Fitting an antibody to a helix of charges and leucines

How does a binder cover exposed hydrocarbon while satisfying the charges beside it? This site on a GAF domain-containing protein from Chengkuizengella poses that problem: one helix runs from charged side chains to a pair of leucines, with a second helix alongside. Every structure and binding outcome here is computed, and none is measured.

The target: MGSLQPEIEKHLEGIRLLSSSDFAGFAILDHQEYIIRWKYVSGNRNDRYKRIKLRPGKGIAGQVIKHGRPVIFDSQYDKKLIDLREYPILLAESLEAVAAVPVTLKNAVAGVLMIGSRILRDFDKQTIELLESIAEQLGSMIQNYNSNDREIFQSLRKPNSNKTNRKLGG

The starting antibody Fv: VH: QVQLQQPGAELVKPGASVKLSCKASGYISTRSLMHWVKQRPGRGLEWIGRINLLNGIAKYNEKFKSKATLTVDKPSSTAYMQLSSLTSEDSAVYYCARLGIFPVAAFDYWGQGTTLTVSS VL: QAVVTQESALTTSPGETVTLTCRSSTGAVKATDLANWVQEKPDHLFTGLIGGTDTRIPGVPARFSGSLIGDKAALTITGAQTEDEAIYFCALLIDDLFVFGGGTKLTVL

Computed backbone of the complex, before any changes:
Amino acid sequence: MGSLQPEIEKHLEGIRLLSSSDFAGFAILDHQEYIIRWKYVSGNRNDRYKRIKLRPGKGIAGQVIKHGRPVIFDSQYDKKLIDLREYPILLAESLEAVAAVPVTLKNAVAGVLMIGSRILRDFDKQTIELLESIAEQLGSMIQNYNSNDREIFQSLRKPNSNKTNRKLGG
Amino acid sequence: QVQLQQPGAELVKPGASVKLSCKASGYISTRSLMHWVKQRPGRGLEWIGRINLLNGIAKYNEKFKSKATLTVDKPSSTAYMQLSSLTSEDSAVYYCARLGIFPVAAFDYWGQGTTLTVSS
Amino acid sequence: QAVVTQESALTTSPGETVTLTCRSSTGAVKATDLANWVQEKPDHLFTGLIGGTDTRIPGVPARFSGSLIGDKAALTITGAQTEDEAIYFCALLIDDLFVFGGGTKLTVL
């Protein structure tokens, strides 16, 4: 069994190819610090994503984590009504359109899978459904790693996750 | 079991266009891309481009952008490559190959190839 | 345009271990370049062996393995067999486009 990081990164590359996107990212909520970070990316033009720190409810990833639902952003229609400084990943990677979906582990939102385009485009319903399906498979892959080796995702070690059947949320 | 079916041969005249087909049969995953590859004797393989079978979005090797047009017919699970303004340099074997994306991106199925001959 | 370079030819013997390499003109090969290895046998018979740098395609014999060695992708055949005599192509994902190498002719004597 290989290291988890390369496997996640290869999945992000595959998602970018399949969705014809310029960027893909996986953001993770650290439950101890209550901070969302972009932990894995593909197609990035720089390393500025590493410095992005968001709280739930803030930015694209924060909205997905807070509401547990997909978020779609299109700069043609949205940019007049928002402050782009609140969406640092869009600025860091020059994204004009994004679609982001929750990544769920044991019935809890643990992260966000996002694709983005540097040109205007629509992400149709079939693309969003595909992204959600891939997010589910990514969540299952991560959970299998955590079942055998729990050192990679500290967010899965919340103190109050001692349910009798080992389920979170729901 | 996936099979990629291509016509065996095509004979065309210089200046014409041809549309090569690649029909996928068996189970077809929306998690795959169809790629096209050119092989000339002694010259290895040249990647032409790919097309997403779900949404029809294509990407091309810059060398082939003015030569090839990729399309898909989703109901019949058939990918097409049209080659225009044919010259003798276009005489080659053309393969379609499926890149399955999950669990890993892999060229897991190959067509048998179409031998294109451009001859006066 | 990026160039992918492979050994033009290699010779091995039955039972020996042989390693084929795949180099990118743009820099060190990474796992995310999704190296693929494809075997061509006579009459244009193409068979995928490895995808995603290191993952064997189902049905491929266990003697085939993919890896990164230094700055290159590598295909290792552990215990080569006479039927492994073929041409082996690698392909790398470079700037969202796959680029094939020139192929390595493997002779098994």

H: and L: mark the binder's heavy and light chains, and unprefixed residues are the target's. Numbering is sequential along each chain. Each mutant is built on the incumbent, the best design so far, and compared with it.

1. Neither H:Thr30 nor L:Thr55 steadily touches the target. Which way does predicted affinity move with H:T30L + L:T55N? Upward, and both mutations carry forward. H:Leu30 grazes Leu18, and L:Asn55 hydrogen-bonds to Lys10. Either new contact could explain the gain.

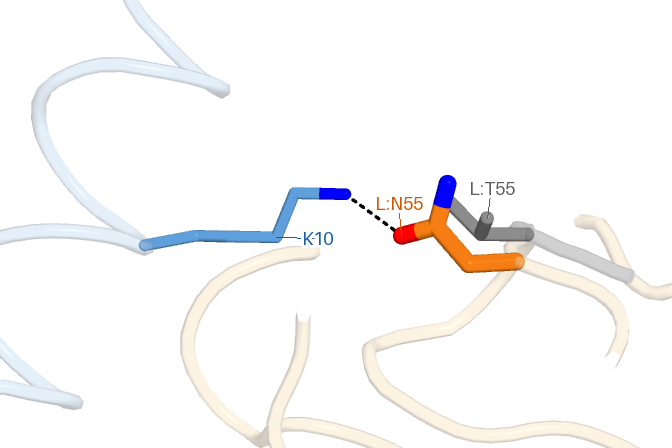
L:T55N beside Lys10, with the old side chain gray, the new one orange and target residues blue. Here and below, any dashes link polar atoms that lie close in one sampled model; the text follows the consensus of the predictions, so the two can differ.

2. H:Leu30 grazes Leu18, while H:Leu33 packs against Leu17 and Leu18. Is H:L30T + H:L33F predicted to bind more strongly or more weakly? Far more weakly. The binder shifts, neither new residue holds a contact, and H:Ile57 leaves Ser20. The ring may fit poorly, though the reversion at H:30 could contribute.

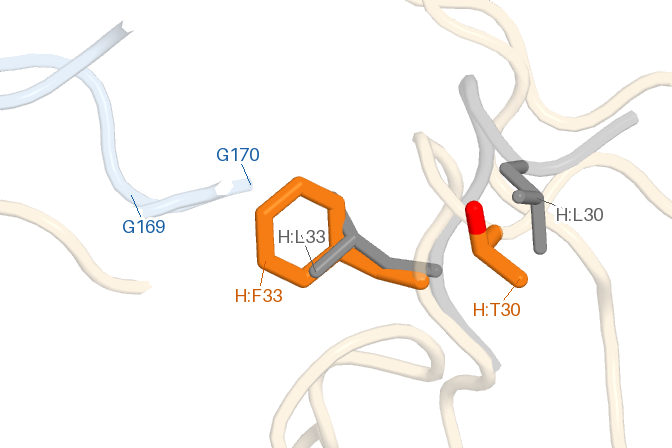
H:L30T + H:L33F, with the old binder overlaid on the new pose and Gly169 and Gly170 drawn.

3. H:Leu99 brushes Leu17, and L:Asn55 bonds to Lys10. Keep or toss H:L99S + L:N55H? Toss; modelled binding worsens. H:Ser99 brushes Leu18 instead, and L:His55 bonds to Glu7. Losing hydrocarbon near the leucines may cost something, as may switching partners.

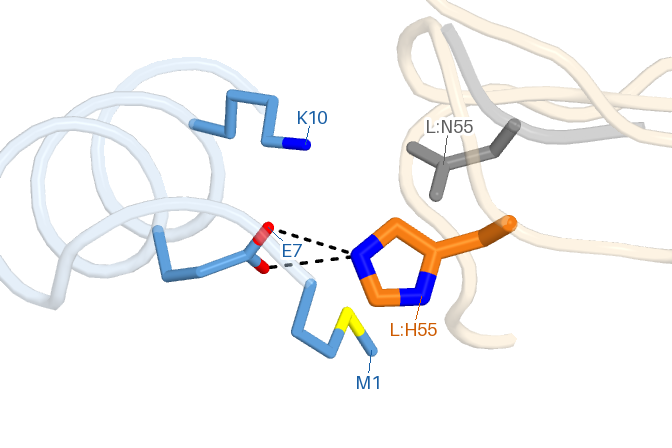
L:N55H with Met1, Glu7 and Lys10.

4. H:Asn52 hydrogen-bonds to Ser20 and the Leu18 backbone; L:Gly52 bonds through its own backbone to Lys10. True or false: H:N52S + L:G52S raises predicted affinity? True, and this becomes the incumbent. Both serines keep the backbone bonds, and L:Ser52 also packs against Lys10. H:Leu54 now reaches Leu18, while H:Asn55 bonds to Ser20 and the Ser19 backbone. Perhaps the smaller H:52 lets its loop settle closer, though neither mutation is tested alone.

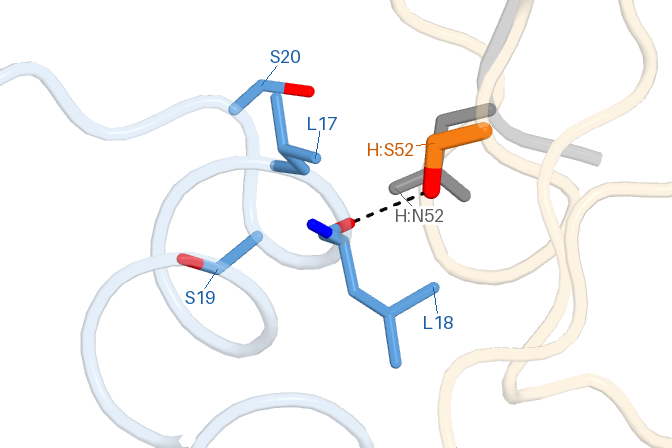
H:N52S with Leu17, Leu18, Ser19 and Ser20.

5. H:Leu33 covers the leucine pair, and L:Leu34 lies against Lys10 and Glu13. Where does H:L33F + L:L34F send computed affinity? Sharply down, so the incumbent stays. No reliable pose emerges, which leaves the cause uncertain, but two rings may overcrowd spaces that leucines fill.

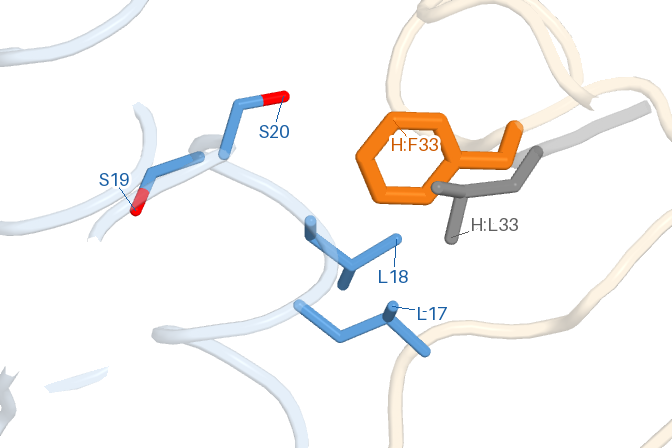
H:L33F with target residues Leu17 through Ser20.

6. L:Asn55 now only skims Lys10, while L:Asp96 forms a salt bridge with Arg16. Is L:N55T + L:D96Q a stronger or weaker binder in the model? Much weaker, with no dependable placement. Threonine at L:55 is tolerated in the starting design, so suspicion falls on removing the charge opposite Arg16.

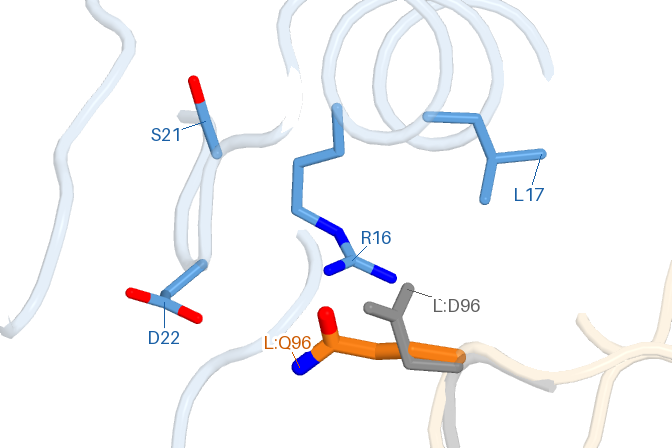
L:D96Q overlaid on the incumbent's pose, near Arg16, Leu17 and Asp22.

7. H:Leu33 rests on Leu17 and Leu18, and L:Ser52 bonds to and packs against Lys10. Is H:L33F + L:S52G one to keep? No; predicted binding falls steeply, and the pose is unresolved. Earlier designs accommodate L:Gly52, whereas H:Phe33 recurs in three poor mutants, making it the likelier culprit.

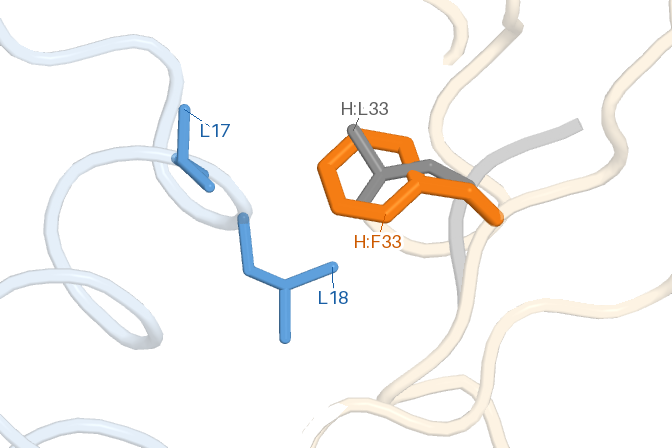
H:L33F beside Leu17 and Leu18.

8. H:Phe102 packs against Gln137, and L:Phe98 just reaches Leu17. True or false: H:F102Y + L:F98I boosts expected affinity? False; it drops. H:Tyr102 moves to Leu130 and Ile134, L:Ile98 loses touch, and L:Ala31 packs against Pro6. These exchanges do not clearly explain the decline.

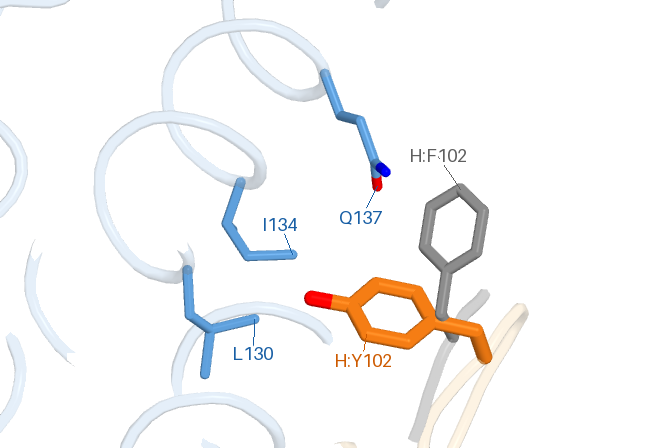
H:F102Y with Leu130, Ile134 and Gln137.

9. H:Leu30 skims Leu18 and Gln126, and L:Asp96 pairs with Arg16. Which direction does predicted affinity take with H:L30M + L:D96E? Downward. H:Met30 skims only Leu18, which H:Phe102 now packs against. L:Glu96 keeps the salt bridge and packs against Arg16, but approaches Asp22. The longer acid may be paying for that repulsion.

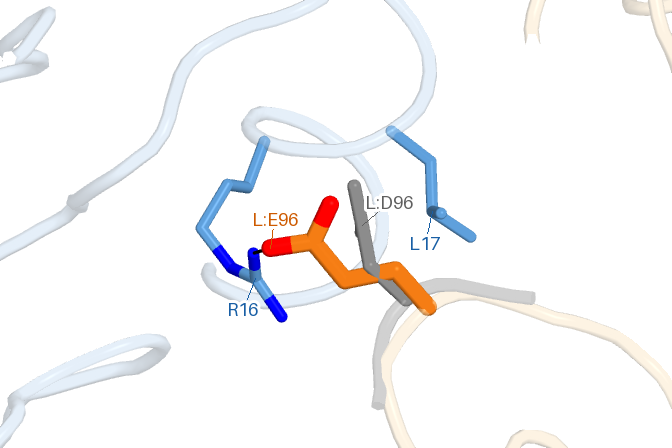
L:D96E with Arg16 and Leu17.

10. H:Leu30 lightly touches Leu18 and Gln126, while L:Leu93 packs against Leu17. Stronger or weaker with H:L30G + L:L93Q? Far weaker by prediction, with no trustworthy pose. Both mutations remove hydrocarbon near the leucine pair, a plausible cost that cannot be apportioned between them.

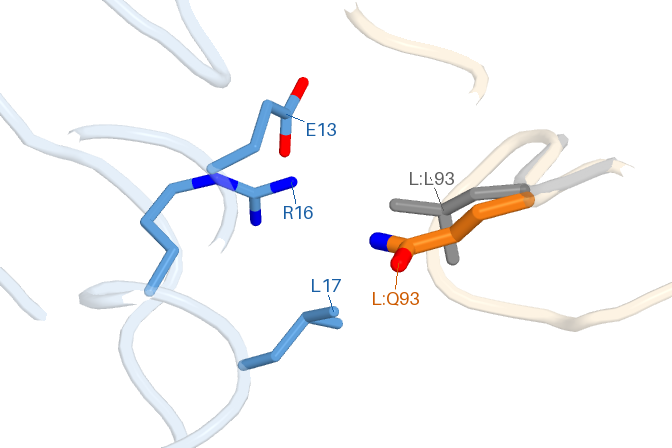
L:L93Q overlaid on the incumbent's pose, with Glu13, Arg16 and Leu17.

11. H:Ser32 grazes Leu18, and H:Val104 has no steady partner. Keep or toss H:S32Y + H:V104W? Toss; computed binding weakens. H:Tyr32 still only grazes Leu18, and H:Trp104 just reaches Glu7. The added bulk apparently buys little packing, though why it hurts is unclear.

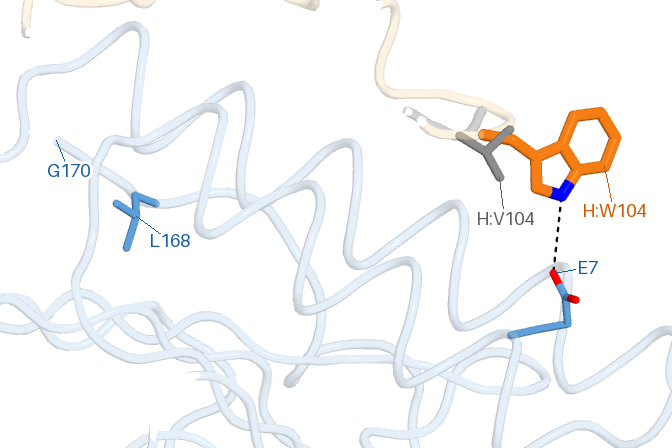
H:V104W with Glu7, Leu168 and Gly170.

12. H:Leu33 covers both leucines, and H:Leu54 nestles among Leu18, Gln126, Thr127 and Leu130. True or false: H:L33Y + H:L54I improves modelled affinity? False; it plunges, and the binder cannot be placed with confidence. Another aromatic at H:33 fits the earlier pattern, though isoleucine's different branching may also matter.

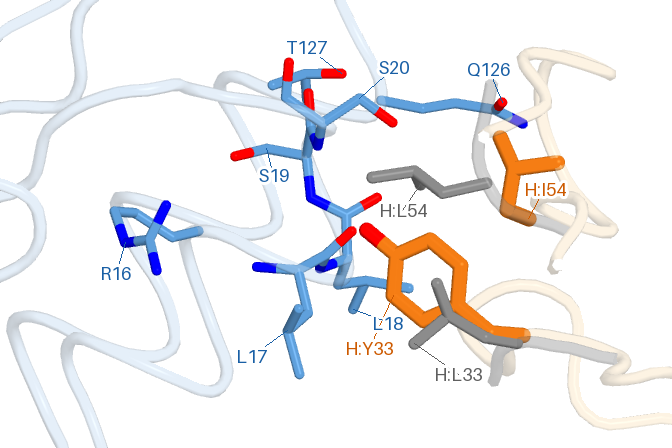
H:L33Y + H:L54I overlaid on the incumbent's pose, near Leu17, Leu18, Gln126 and Thr127.

13. H:Leu30 skims Leu18 and Gln126, while H:Leu54 packs between the two helices. Where does expected affinity go with H:L30Y + H:L54R? Far down, without a settled pose. Arginine would bring charge into an uncharged niche, and tyrosine might crowd its edge.

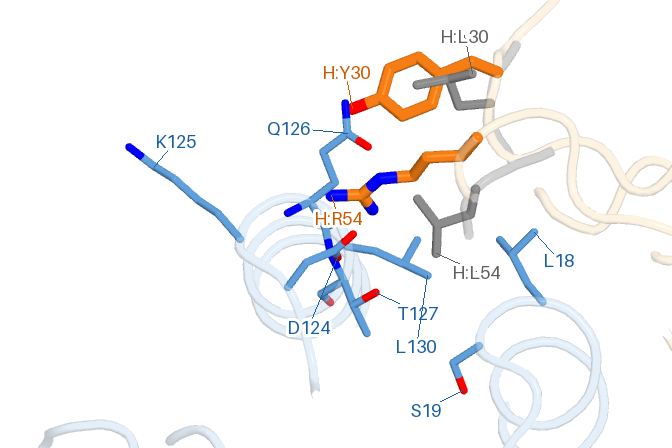
H:L30Y + H:L54R overlaid on the incumbent's pose, near Leu18, Gln126, Thr127 and Leu130.

14. L:Thr32 lies against Glu9 and Glu13, and L:Ser52 against Lys10. Is L:T32R + L:S52E predicted to be stronger or weaker? Weaker. L:Arg32 forms salt bridges with both glutamates and bonds to the Val41 backbone, and H:Phe102 reaches Leu18. L:Glu52 pairs with Lys10 but lacks the backbone bond, while L:Asp54 loses its Lys10 bridge along with its unfavorable closeness to Glu7. Exposed ion pairs may gain too little to repay what they displace.

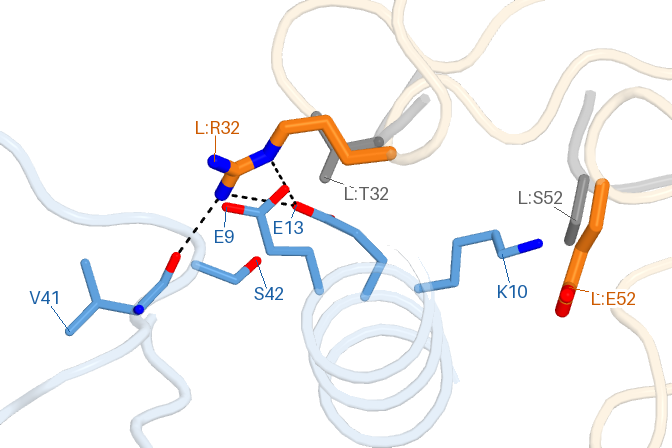
L:T32R + L:S52E with Glu9, Lys10, Glu13 and Val41.

15. H:Ser32 brushes Leu18, and L:Ser52 holds Lys10. Does H:S32N + L:S52Y earn a place? No; modelled binding is much worse, and the pose is uncertain. Tyrosine may be too large beside Lys10, although the asparagine cannot be cleared of blame.

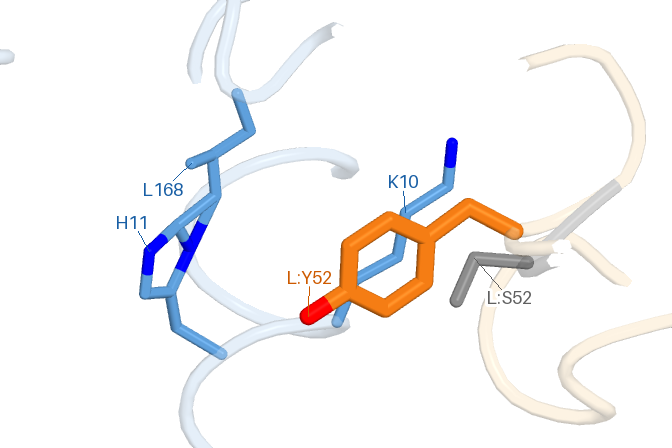
L:S52Y overlaid on the incumbent's pose, with Lys10, His11 and Leu168.

16. H:Ser52 bonds to the Leu18 backbone, and L:Ala31 skims Pro6 and Lys10. True or false: H:S52V + L:A31W lifts predicted affinity? False; it falls a long way. L:Trp31 packs against Pro6 and Lys10, and H:Val52 and H:Phe102 against Leu18, but valine cannot supply the hydrogen bond. H:Leu33 loses Leu17, H:Leu54 loses Leu18, H:Asn55 loses Ser19, and L:Asp96 nears the like-charged Glu13. Either mutation may have unseated the heavy-chain loops.

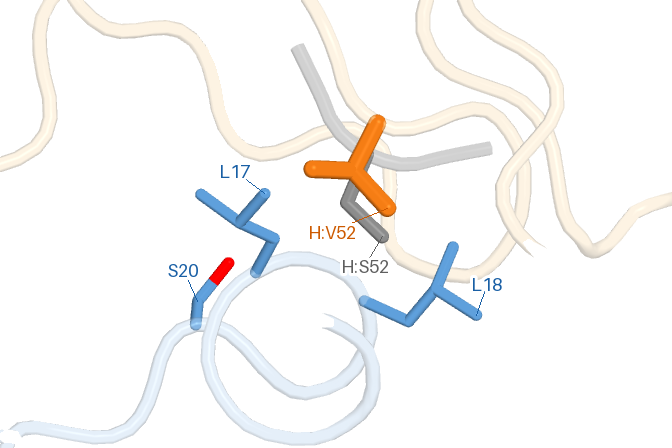
H:S52V with Leu17, Leu18 and Ser20.

17. H:Leu54 sits between the helices, and L:Ser52 against Lys10. Which way does computed affinity move with H:L54R + L:S52T? Steeply downward, with no credible pose. Both mutants carrying H:Arg54 fare badly, suggesting that this niche dislikes charge, though threonine's extra methyl may contribute.

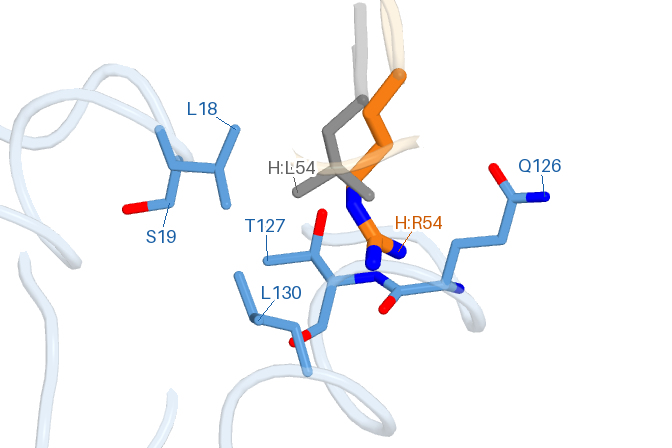
H:L54R overlaid on the incumbent's pose, near Leu18, Gln126, Thr127 and Leu130.

The best design is therefore mutant 4, carrying H:T30L + H:N52S + L:T55N + L:G52S. It is predicted to bind far better than the start, with a confidently modelled interface.

Its sequence: VH: QVQLQQPGAELVKPGASVKLSCKASGYISLRSLMHWVKQRPGRGLEWIGRISLLNGIAKYNEKFKSKATLTVDKPSSTAYMQLSSLTSEDSAVYYCARLGIFPVAAFDYWGQGTTLTVSS VL: QAVVTQESALTTSPGETVTLTCRSSTGAVKATDLANWVQEKPDHLFTGLIGSTDNRIPGVPARFSGSLIGDKAALTITGAQTEDEAIYFCALLIDDLFVFGGGTKLTVL

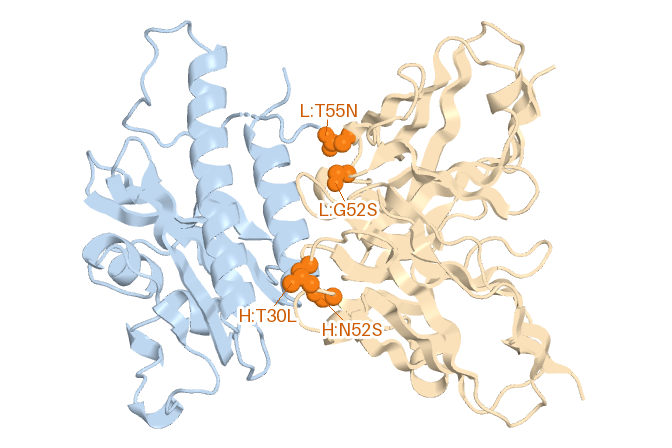
The final complex, with the target pale blue, the binder pale orange and the side chains that differ from the start as orange spheres.

So what does this target want? The predictions favor aliphatic cover for Leu17 and Leu18, supplied by H:Leu33, H:Leu54, H:Ile101 and L:Leu93, with H:Leu30 at the edge. They favor small polar partners where that helix ends: H:Ser52 for the Leu18 backbone, and H:Asn55 for Ser19 and Ser20. H:Arg31 and H:Phe102 reach the second helix. On the charged stretch, the preferred arrangement has a short acid, L:Asp96, opposite Arg16, with L:Ser52, L:Leu34 and L:Asp54 around Lys10.

Because the mutations come in pairs, individual blame remains an inference. Still, the predictions argue against aromatics at H:33, arginine at H:54, bulk at L:52, and neutralizing or lengthening L:Asp96. They also discourage adding rings or salt bridges at the expense of existing backbone hydrogen bonds and leucine packing.